Interviewer: The target is the copper chaperone CopZ: MTTKTLNVQGMSCSHCVQAIERALKGIAGVSAVHVDLAKGTVTVTYDEASVGEAQLKEAIEEAGYDVV

The starting minibinder is: SNLEALRQAIRNKDAPASLRELERVYDSLVAMNRAYRNDSSVYRMAGNMIHVVAPLIALQRAGEGEAEIRALLEQADRIMRRLERRLAELANQ

Co-folded model of the target and the binder:
């Protein structure tokens, strides 16, 4: 398990918390997701043997937000 | 196409899409979600867009939530751009 914090743009209301949590929790190997709207960050705890950072970024972007 | 109608609604903030237009887009997204079960990217993006359009319909019916509507339309625009790129890639295969 590892924990990474991604910088995400476009998170302007509480609706994005549910969208990002749904997108990331749908990935096998993701165990925890925390969205900080004020900082514009998403912190993910995941099994790095099963899930790559590129897959996390893709899921966030497919949900309608930009990873910087 | 129905995606073009949503894209125009997103870009024209002075003339928001009608409930009828949004409901038609919702139905098209459900059909797309089913038709593309074997392309996980289109499947996921169509599903994500359904979760955006459903609350847009609810808020527009209520006549409330202008800031939330704007945020949802921006989210829809970002998904739409990626979805259109992926669909174009599939059409060229």
């Amino acid at each position: 398990m590892t924990t990474k914090t991604l910088n995400v743009q476009g998170m302007s209301c509480s609706h994005c918390v549910q969208a990002i949590e749904r997108a990331l929790k749908g990935i096998a190997g993701v165990s925890a997701v925390h969205v900080d709207l004020a900082k514009g960050t998403v912190t993910v705890t995941y099994d790095e043997a099963s899930v790559g950072e590129a897959q996390l970024k893709e899921a966030i972007e497919e949900a309608g937000y930009d990873v910087v | 196409s129905n995606l073009e109608a949503l894209r125009q609604a997103i870009r024209n903030k002075d003339a928001p899409a009608s409930l009828r237009e949004l409901e038609r887009v919702y139905d098209s997204l459900v059909a797309m979600n089913r038709a593309y079960r074997n392309d996980s990217s289109v499947y996921r993006m169509a599903g994500n867009m359904i979760h955006v359009v459903a609350p847009l319909i609810a808020l527009q019916r209520a006549g409330e939530g202008e800031a939330e509507i704007r945020a949802l339309l921006e989210q829809a625009d970002r998904i739409m751009r990626r979805l259109e790129r992926r669909l174009a890639e599939l059409a060229n295969q």

Designer: All structures and mutation effects here are computed predictions, not measurements.

Interviewer: The first trial is R44->Y + L72->S + R78->K. In the binder, R44 forms salt bridges with target E58 and E62, L72 rests against target H15, and R78 hydrogen-bonds to the backbone of target G64. Does this help or harm binding?

Designer: It harms predicted binding badly, leaving no reliable bound arrangement. Tyrosine gives up the charge that suits those glutamates, and serine offers little packing surface, so either could contribute. The starting design remains the current lead.

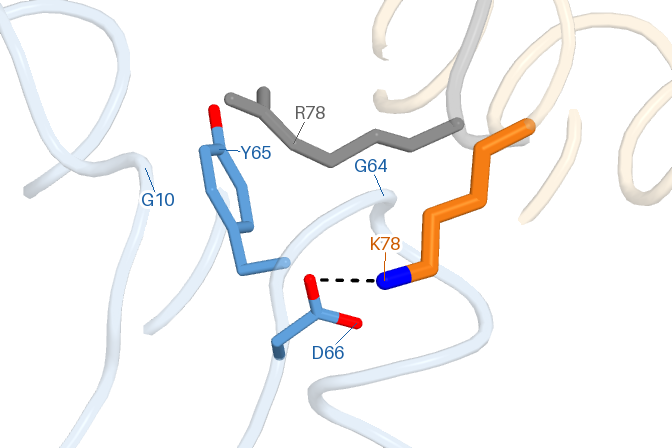
R78->K near target G10, G64, Y65 and D66, with the old side chain gray, the new one orange and target residues blue. Each close-up shows one of several predicted models, with close polar atoms joined by dashes; some don't hold up in repeat predictions, and the text doesn't count them.

Interviewer: N12->R + V25->A + E74->A + L83->F changes residues with no steady target contact. Does it weaken or strengthen the grip?

Designer: It greatly weakens the predicted grip. The new residues make no lasting contact either, but despite some gains elsewhere, binder S41 and M45 lose target E62, and binder R44 loses target E58. Altered packing within the binder may shift its helices.

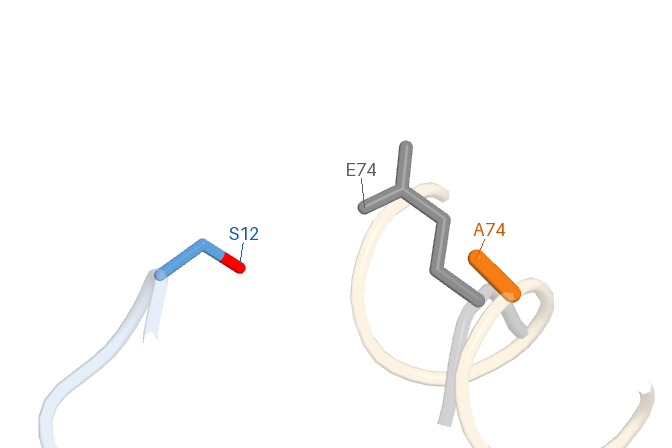
E74->A near target S12.

Interviewer: Take P55->G + Q75->F + I79->N. Binder P55 touches target H15. Binder Q75 hydrogen-bonds to target Y65 and the A63 backbone, while binder I79 lies against target A63 and G64. Is the association less stable?

Designer: Yes, it is predicted to be far less stable, with no trustworthy pose. Phenylalanine cannot make glutamine's hydrogen bonds, asparagine replaces a nonpolar surface, and glycine may loosen helix 3. Their shares cannot be separated.

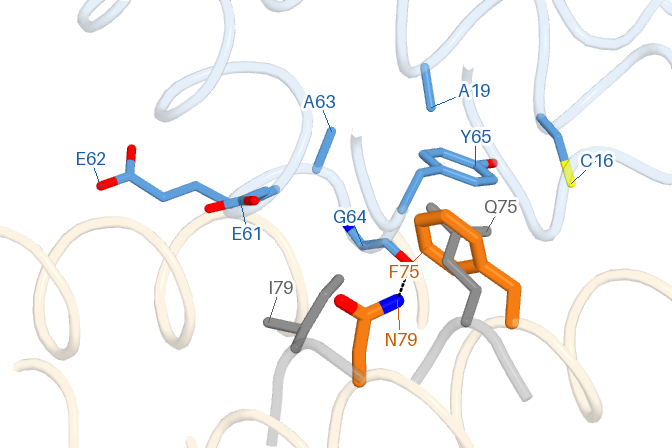
Q75->F + I79->N near target A63, G64 and Y65.

Interviewer: In H51->Y + Q75->I + R82->K, binder H51 starts against target R22, Q75 has those hydrogen bonds, and R82 pairs with target E61. True or false: this variant would outperform the current lead.

Designer: False, it is expected to fall far short. Binder Y51, I75 and K82 still touch target R22, Y65 and E61 respectively, but the hydrogen bonds and salt bridge are gone. Contact alone seems a poor substitute for them.

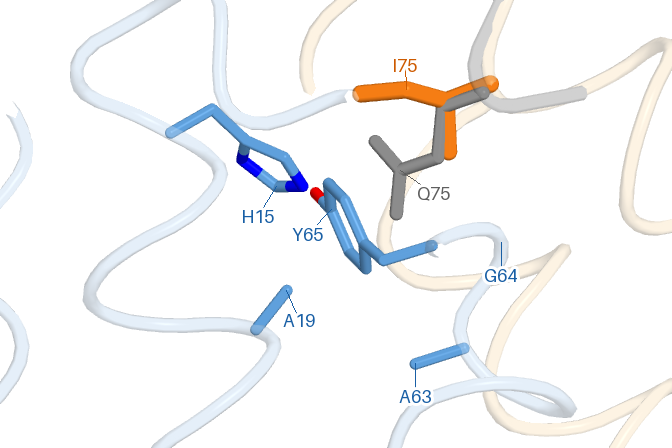
Q75->I near target A63, G64 and Y65.

Interviewer: Next is P55->G + A71->L + L72->R + R82->N. Binder P55 and L72 meet target H15, A71 meets target C13, and R82 pairs with target E61. Tell me plainly, help or harm?

Designer: Harm, by the prediction. Binder L71 reaches target S12 and C13, and R72 keeps target H15, but G55 loses contact. Binder N82 hydrogen-bonds to the backbone of target E61. The lost charge pairing and proline packing may outweigh the gains.

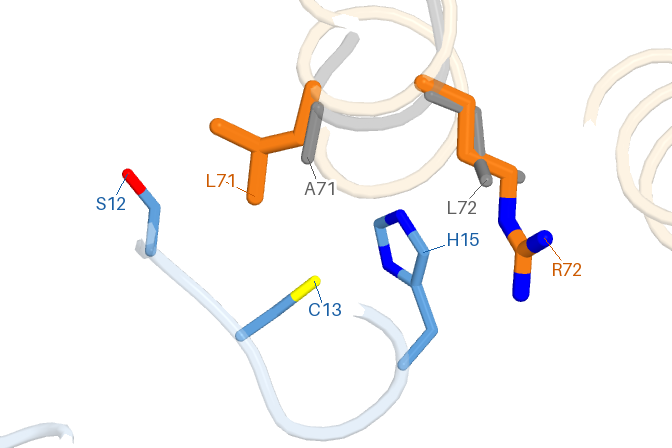
A71->L + L72->R near target S12, C13 and H15.

Interviewer: M45->E + P55->A + L72->M + I79->E replaces a methionine against target E62, along with residues against target H15, A63 and G64. Is the grip weaker or stronger?

Designer: Much weaker as modelled, with no dependable placement. The new glutamates would sit near target E61 and E62, so charge repulsion is a plausible cause.

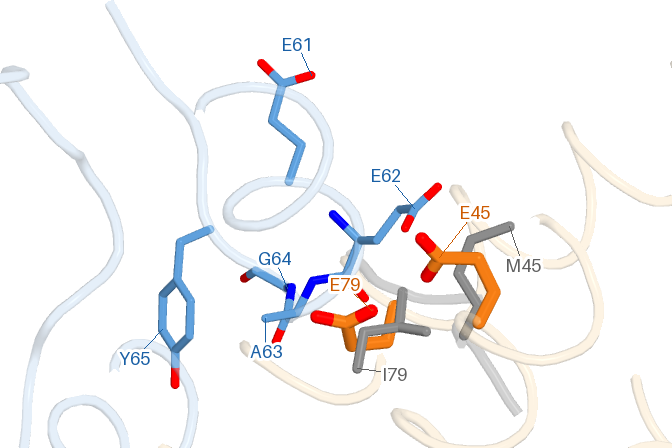
I79->E + M45->E overlaid on the current lead's pose, near target E61, E62 and A63.

Interviewer: A71->L + L72->I + I79->V keeps things nonpolar where the binder meets target C13, H15, A63 and G64. Does it destabilize the association?

Designer: Yes, severely in the prediction, and the binding position becomes uncertain. Shape may matter as much as greasiness here. Isoleucine and valine also branch close to the backbone, which may suit helix 4 less well than the residues they replace.

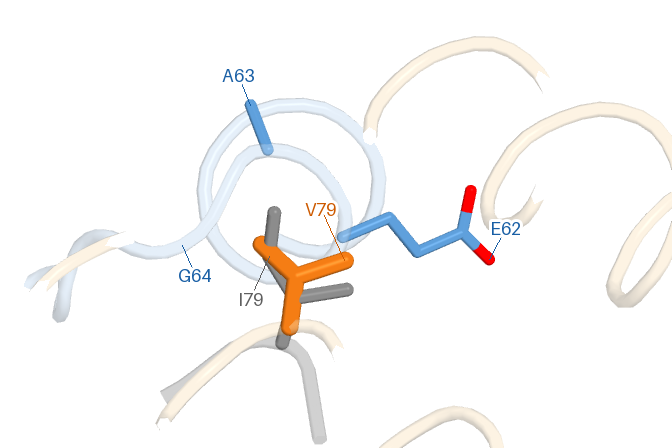
I79->V near target E62, A63 and G64.

Interviewer: Consider H51->W + A71->G + A88->E. Binder H51 touches target R22, A71 touches target C13, and A88 has no steady partner. True or false: this would bind better.

Designer: False, it is predicted to bind worse. Binder W51 lies against target R22, while G71 only grazes target S12. Glycine may cost both packing and helix stability, even though binder R82 gains a salt bridge with target D66.

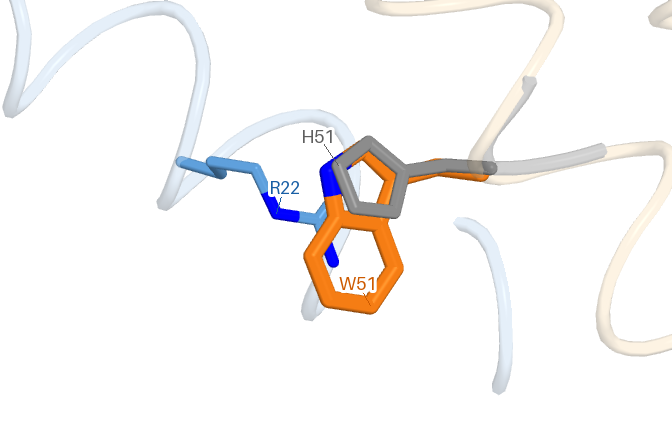
H51->W beside target R22.

Interviewer: S41->K + Q75->Y + R82->H replaces the binder's hydrogen-bond partners for target E62, A63 and Y65, and its salt-bridge partner for target E61. Does it help or harm?

Designer: It does great harm to computed binding, and no convincing complex emerges. Tyrosine may be too bulky for glutamine's place, while histidine is shorter than arginine and mostly uncharged.

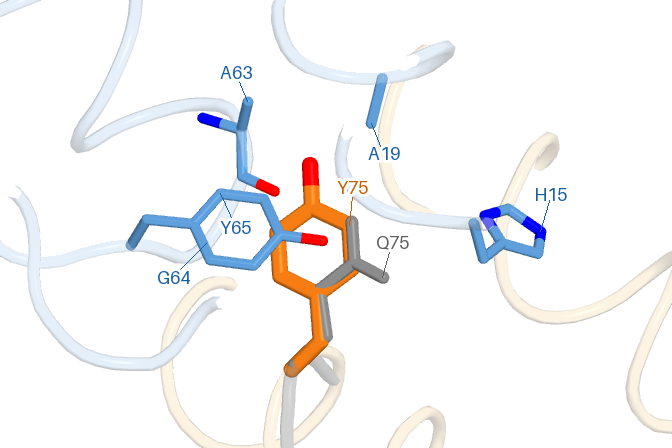
Q75->Y overlaid on the current lead's pose, near target A63, G64 and Y65.

Interviewer: S41->N + P55->S + Q75->M + R82->Y alters those same polar contacts, plus the proline against target H15. Does it weaken or strengthen the hold?

Designer: It sharply weakens the expected hold, leaving the new contacts unclear. Methionine is near glutamine in size but lacks its amide, and tyrosine has no positive charge, so lost polar interactions are again a likely factor.

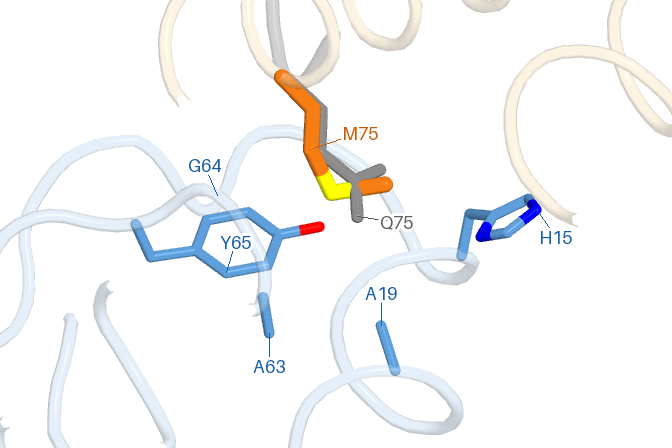
Q75->M overlaid on the current lead's pose, near target A63, G64 and Y65.

Interviewer: Now E4->D + D14->R + H51->W + P55->V. Binder E4 and D14 have no regular contacts, H51 touches target R22, and P55 touches target H15. Is the association less stable?

Designer: No, it is predicted to be more stable, and this becomes the current lead. Binder W51 spreads across target H15, Q18, A19 and R22, V55 keeps target H15, and N48 gains a hydrogen bond to target R22. Tryptophan also appeared in a losing variant, so context seems to matter. Removing proline from helix 3 may let the ring settle along the target helix, though no mutation is isolated.

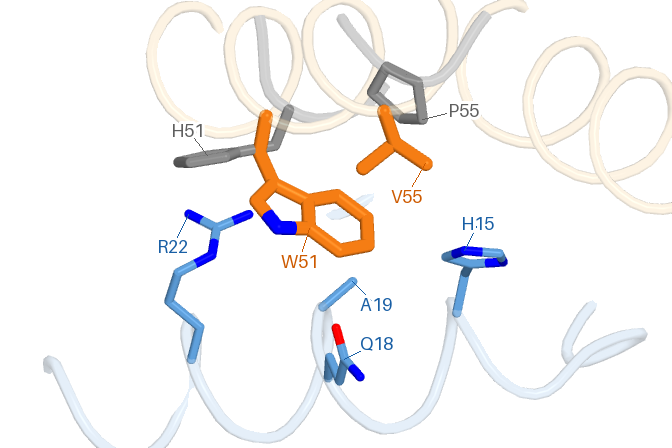
H51->W + P55->V near target H15, Q18, A19 and R22.

Interviewer: S41->Y + W51->K + Q75->I + I79->Y changes that tryptophan, the serine bonded to target E62, and the pair against target A63 to Y65. True or false: it would beat the current lead.

Designer: False, its predicted binding is far poorer, with no credible pose. Lysine could repel target R22, isoleucine lacks glutamine's hydrogen bonds, and the tyrosines may crowd the interface.

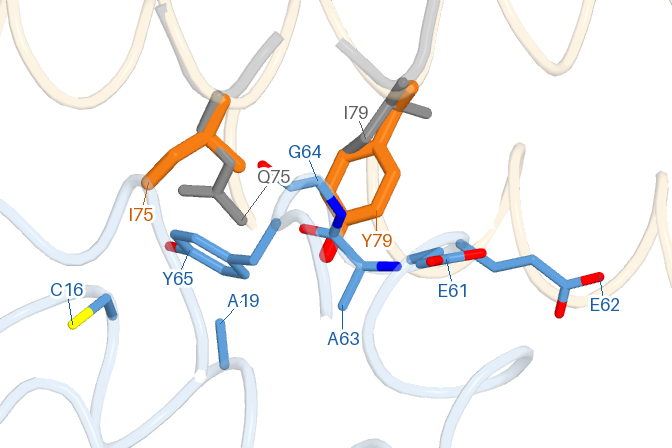
Q75->I + I79->Y overlaid on the current lead's pose, near target A63, G64 and Y65.

Interviewer: In S41->A + E68->Q + I79->A, binder S41 starts bonded to target E62, E68 against target H15, and I79 against target A63 and G64. Help or harm?

Designer: Substantial predicted harm, and the binder cannot be placed with confidence. The alanines remove a hydroxyl at 41 and most of the side chain at 79, possibly leaving a gap.

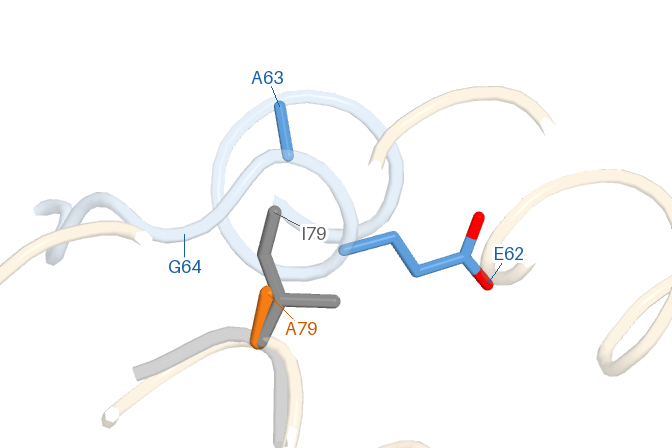
I79->A near target E62, A63 and G64.

Interviewer: E68->N + R78->N + I79->Y changes the binder's contact with target H15, its hydrogen bond to target G64, and its packing over target A63 and G64. Weaker grip or stronger?

Designer: Far weaker in the prediction, without a settled binding position. Asparagine may be too short to reach the backbone as arginine does, and tyrosine may be too large for isoleucine's space.

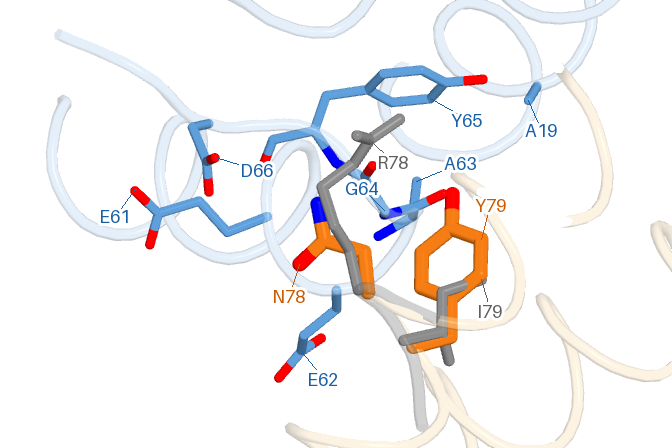
R78->N + I79->Y overlaid on the current lead's pose, near target A63, G64 and D66.

Interviewer: Take R44->E + N48->R + L72->S + R82->D. Binder R44 and R82 pair with target glutamates, N48 hydrogen-bonds to target R22 and the E62 backbone, and L72 touches target H15. Does the association lose stability?

Designer: Yes, its modelled stability drops steeply, and no reliable complex remains. Acids now replace the arginines facing target E58, E61 and E62, probably turning attraction into repulsion. Binder R48 might also repel target R22.

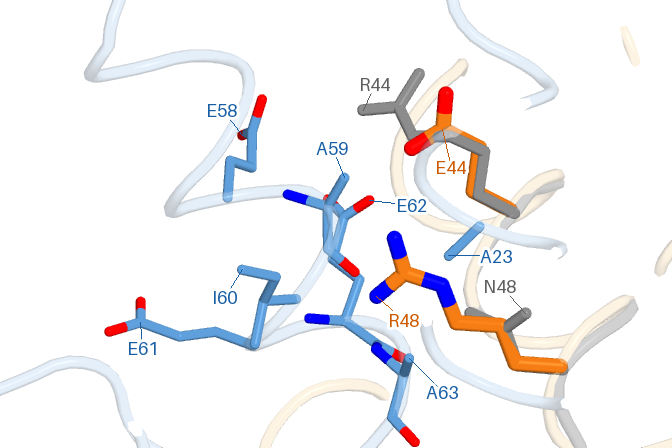
N48->R + R44->E overlaid on the current lead's pose, near target E58, E62 and A63.

Interviewer: N12->R + A15->L + N33->Q falls in the binder's helix 1, a loop and helix 2, all without steady target contact. True or false: it would outperform the current lead.

Designer: True, it is predicted to bind better, and all three mutations are carried forward. The new residues also stay off the target, so contacts do not explain the gain.

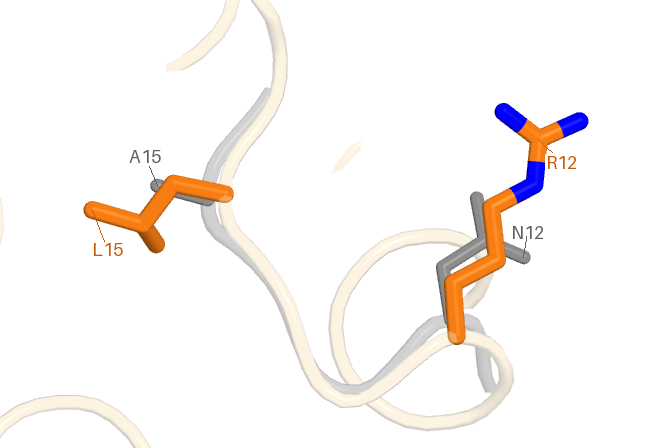
N12->R + A15->L, with no target residue close enough to draw.

Interviewer: R14->E + S28->A + M80->L also changes residues lacking a regular target partner, in a loop and helices 2 and 4. Does it help or harm?

Designer: Neither, really. Predicted binding is about the same, the replacements make no lasting contacts, and the current lead stays.

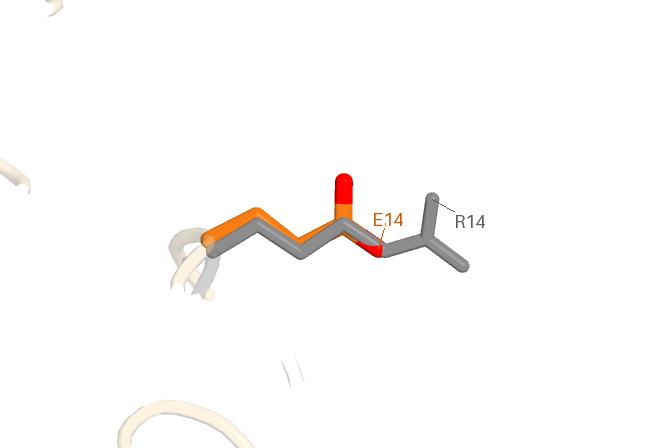
R14->E, with no target residue close enough to draw.

Interviewer: In N48->W + V55->H + I79->N + R82->H, binder N48 starts with target R22, E62 and A63, V55 with target H15, I79 with target A63 and G64, and R82 with target E61. Does the grip weaken or strengthen?

Designer: The computed grip weakens greatly. Binder W48 covers a broad patch but loses asparagine's hydrogen bonds, and may displace binder W51, which leaves target Q18 and R22. Binder H55 keeps target H15, while N79 and H82 hydrogen-bond to the target backbone, apparently too little to replace isoleucine's packing and the salt bridge.

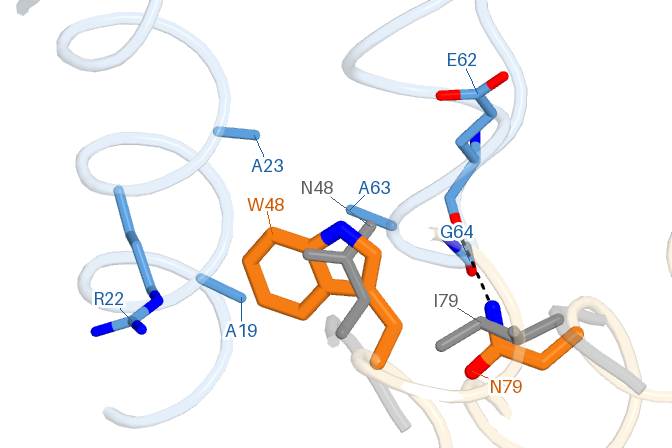
N48->W + I79->N near target A19, R22, E62 and A63.

Interviewer: N2->P + Y26->R + W51->D + A58->E replaces the tryptophan across target H15, Q18, A19 and R22, plus three residues without steady contacts. Is the association less stable?

Designer: No, predicted stability is about the same, so the current lead stays. Binder D51 forms a salt bridge with target R22, N48 loses its hydrogen bond to that arginine, and R78 gains one to the backbone of target G10. Charge pairing may make up for the lost ring.

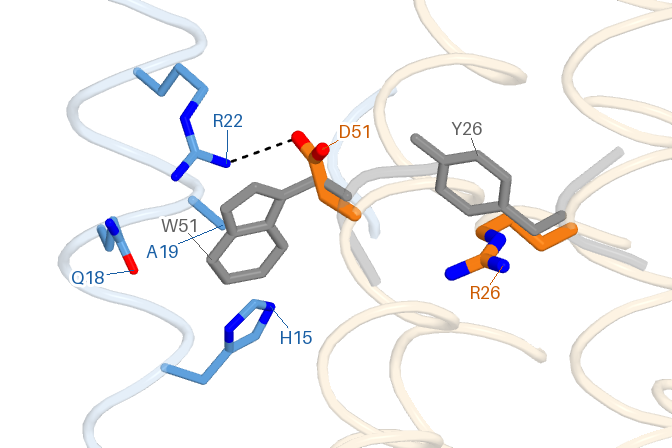
W51->D + Y26->R, shown with target H15, Q18, A19 and R22.

Interviewer: Which design comes out best overall?

Designer: The best predicted binder carries E4->D + D14->R + H51->W + P55->V and N12->R + A15->L + N33->Q: SNLDALRQAIRRKRLPASLRELERVYDSLVAMQRAYRNDSSVYRMAGNMIWVVAVLIALQRAGEGEAEIRALLEQADRIMRRLERRLAELANQ

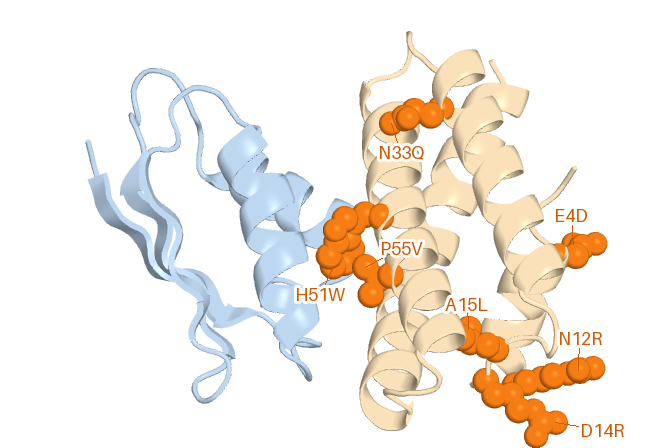
The final complex, with the target pale blue, the binder pale orange and side chains that differ from the start as orange spheres.

Interviewer: What does this target want from a binder?

Designer: The predictions favor arginines at binder 44 and 82, facing target E58, E61 and E62, with binder S41 and M45 alongside. Along target E62 to Y65, they favor backbone hydrogen bonds from binder N48, Q75 and R78, and a snug nonpolar I79. Every variant altering 75 or 79 fares far worse, although always in company with other mutations.

Against the target helix from H15 to R22, they favor binder W51 with V55, though a variant with aspartate at 51 ties. Binder E68, A71 and L72 complete the packing around target C13 and H15. The predictions argue against acids facing the target's glutamates, resizing I79, and trading hydrogen-bonding amides for bulk. Positions outside the interface also deserve care, since changing them can move predicted binding either way.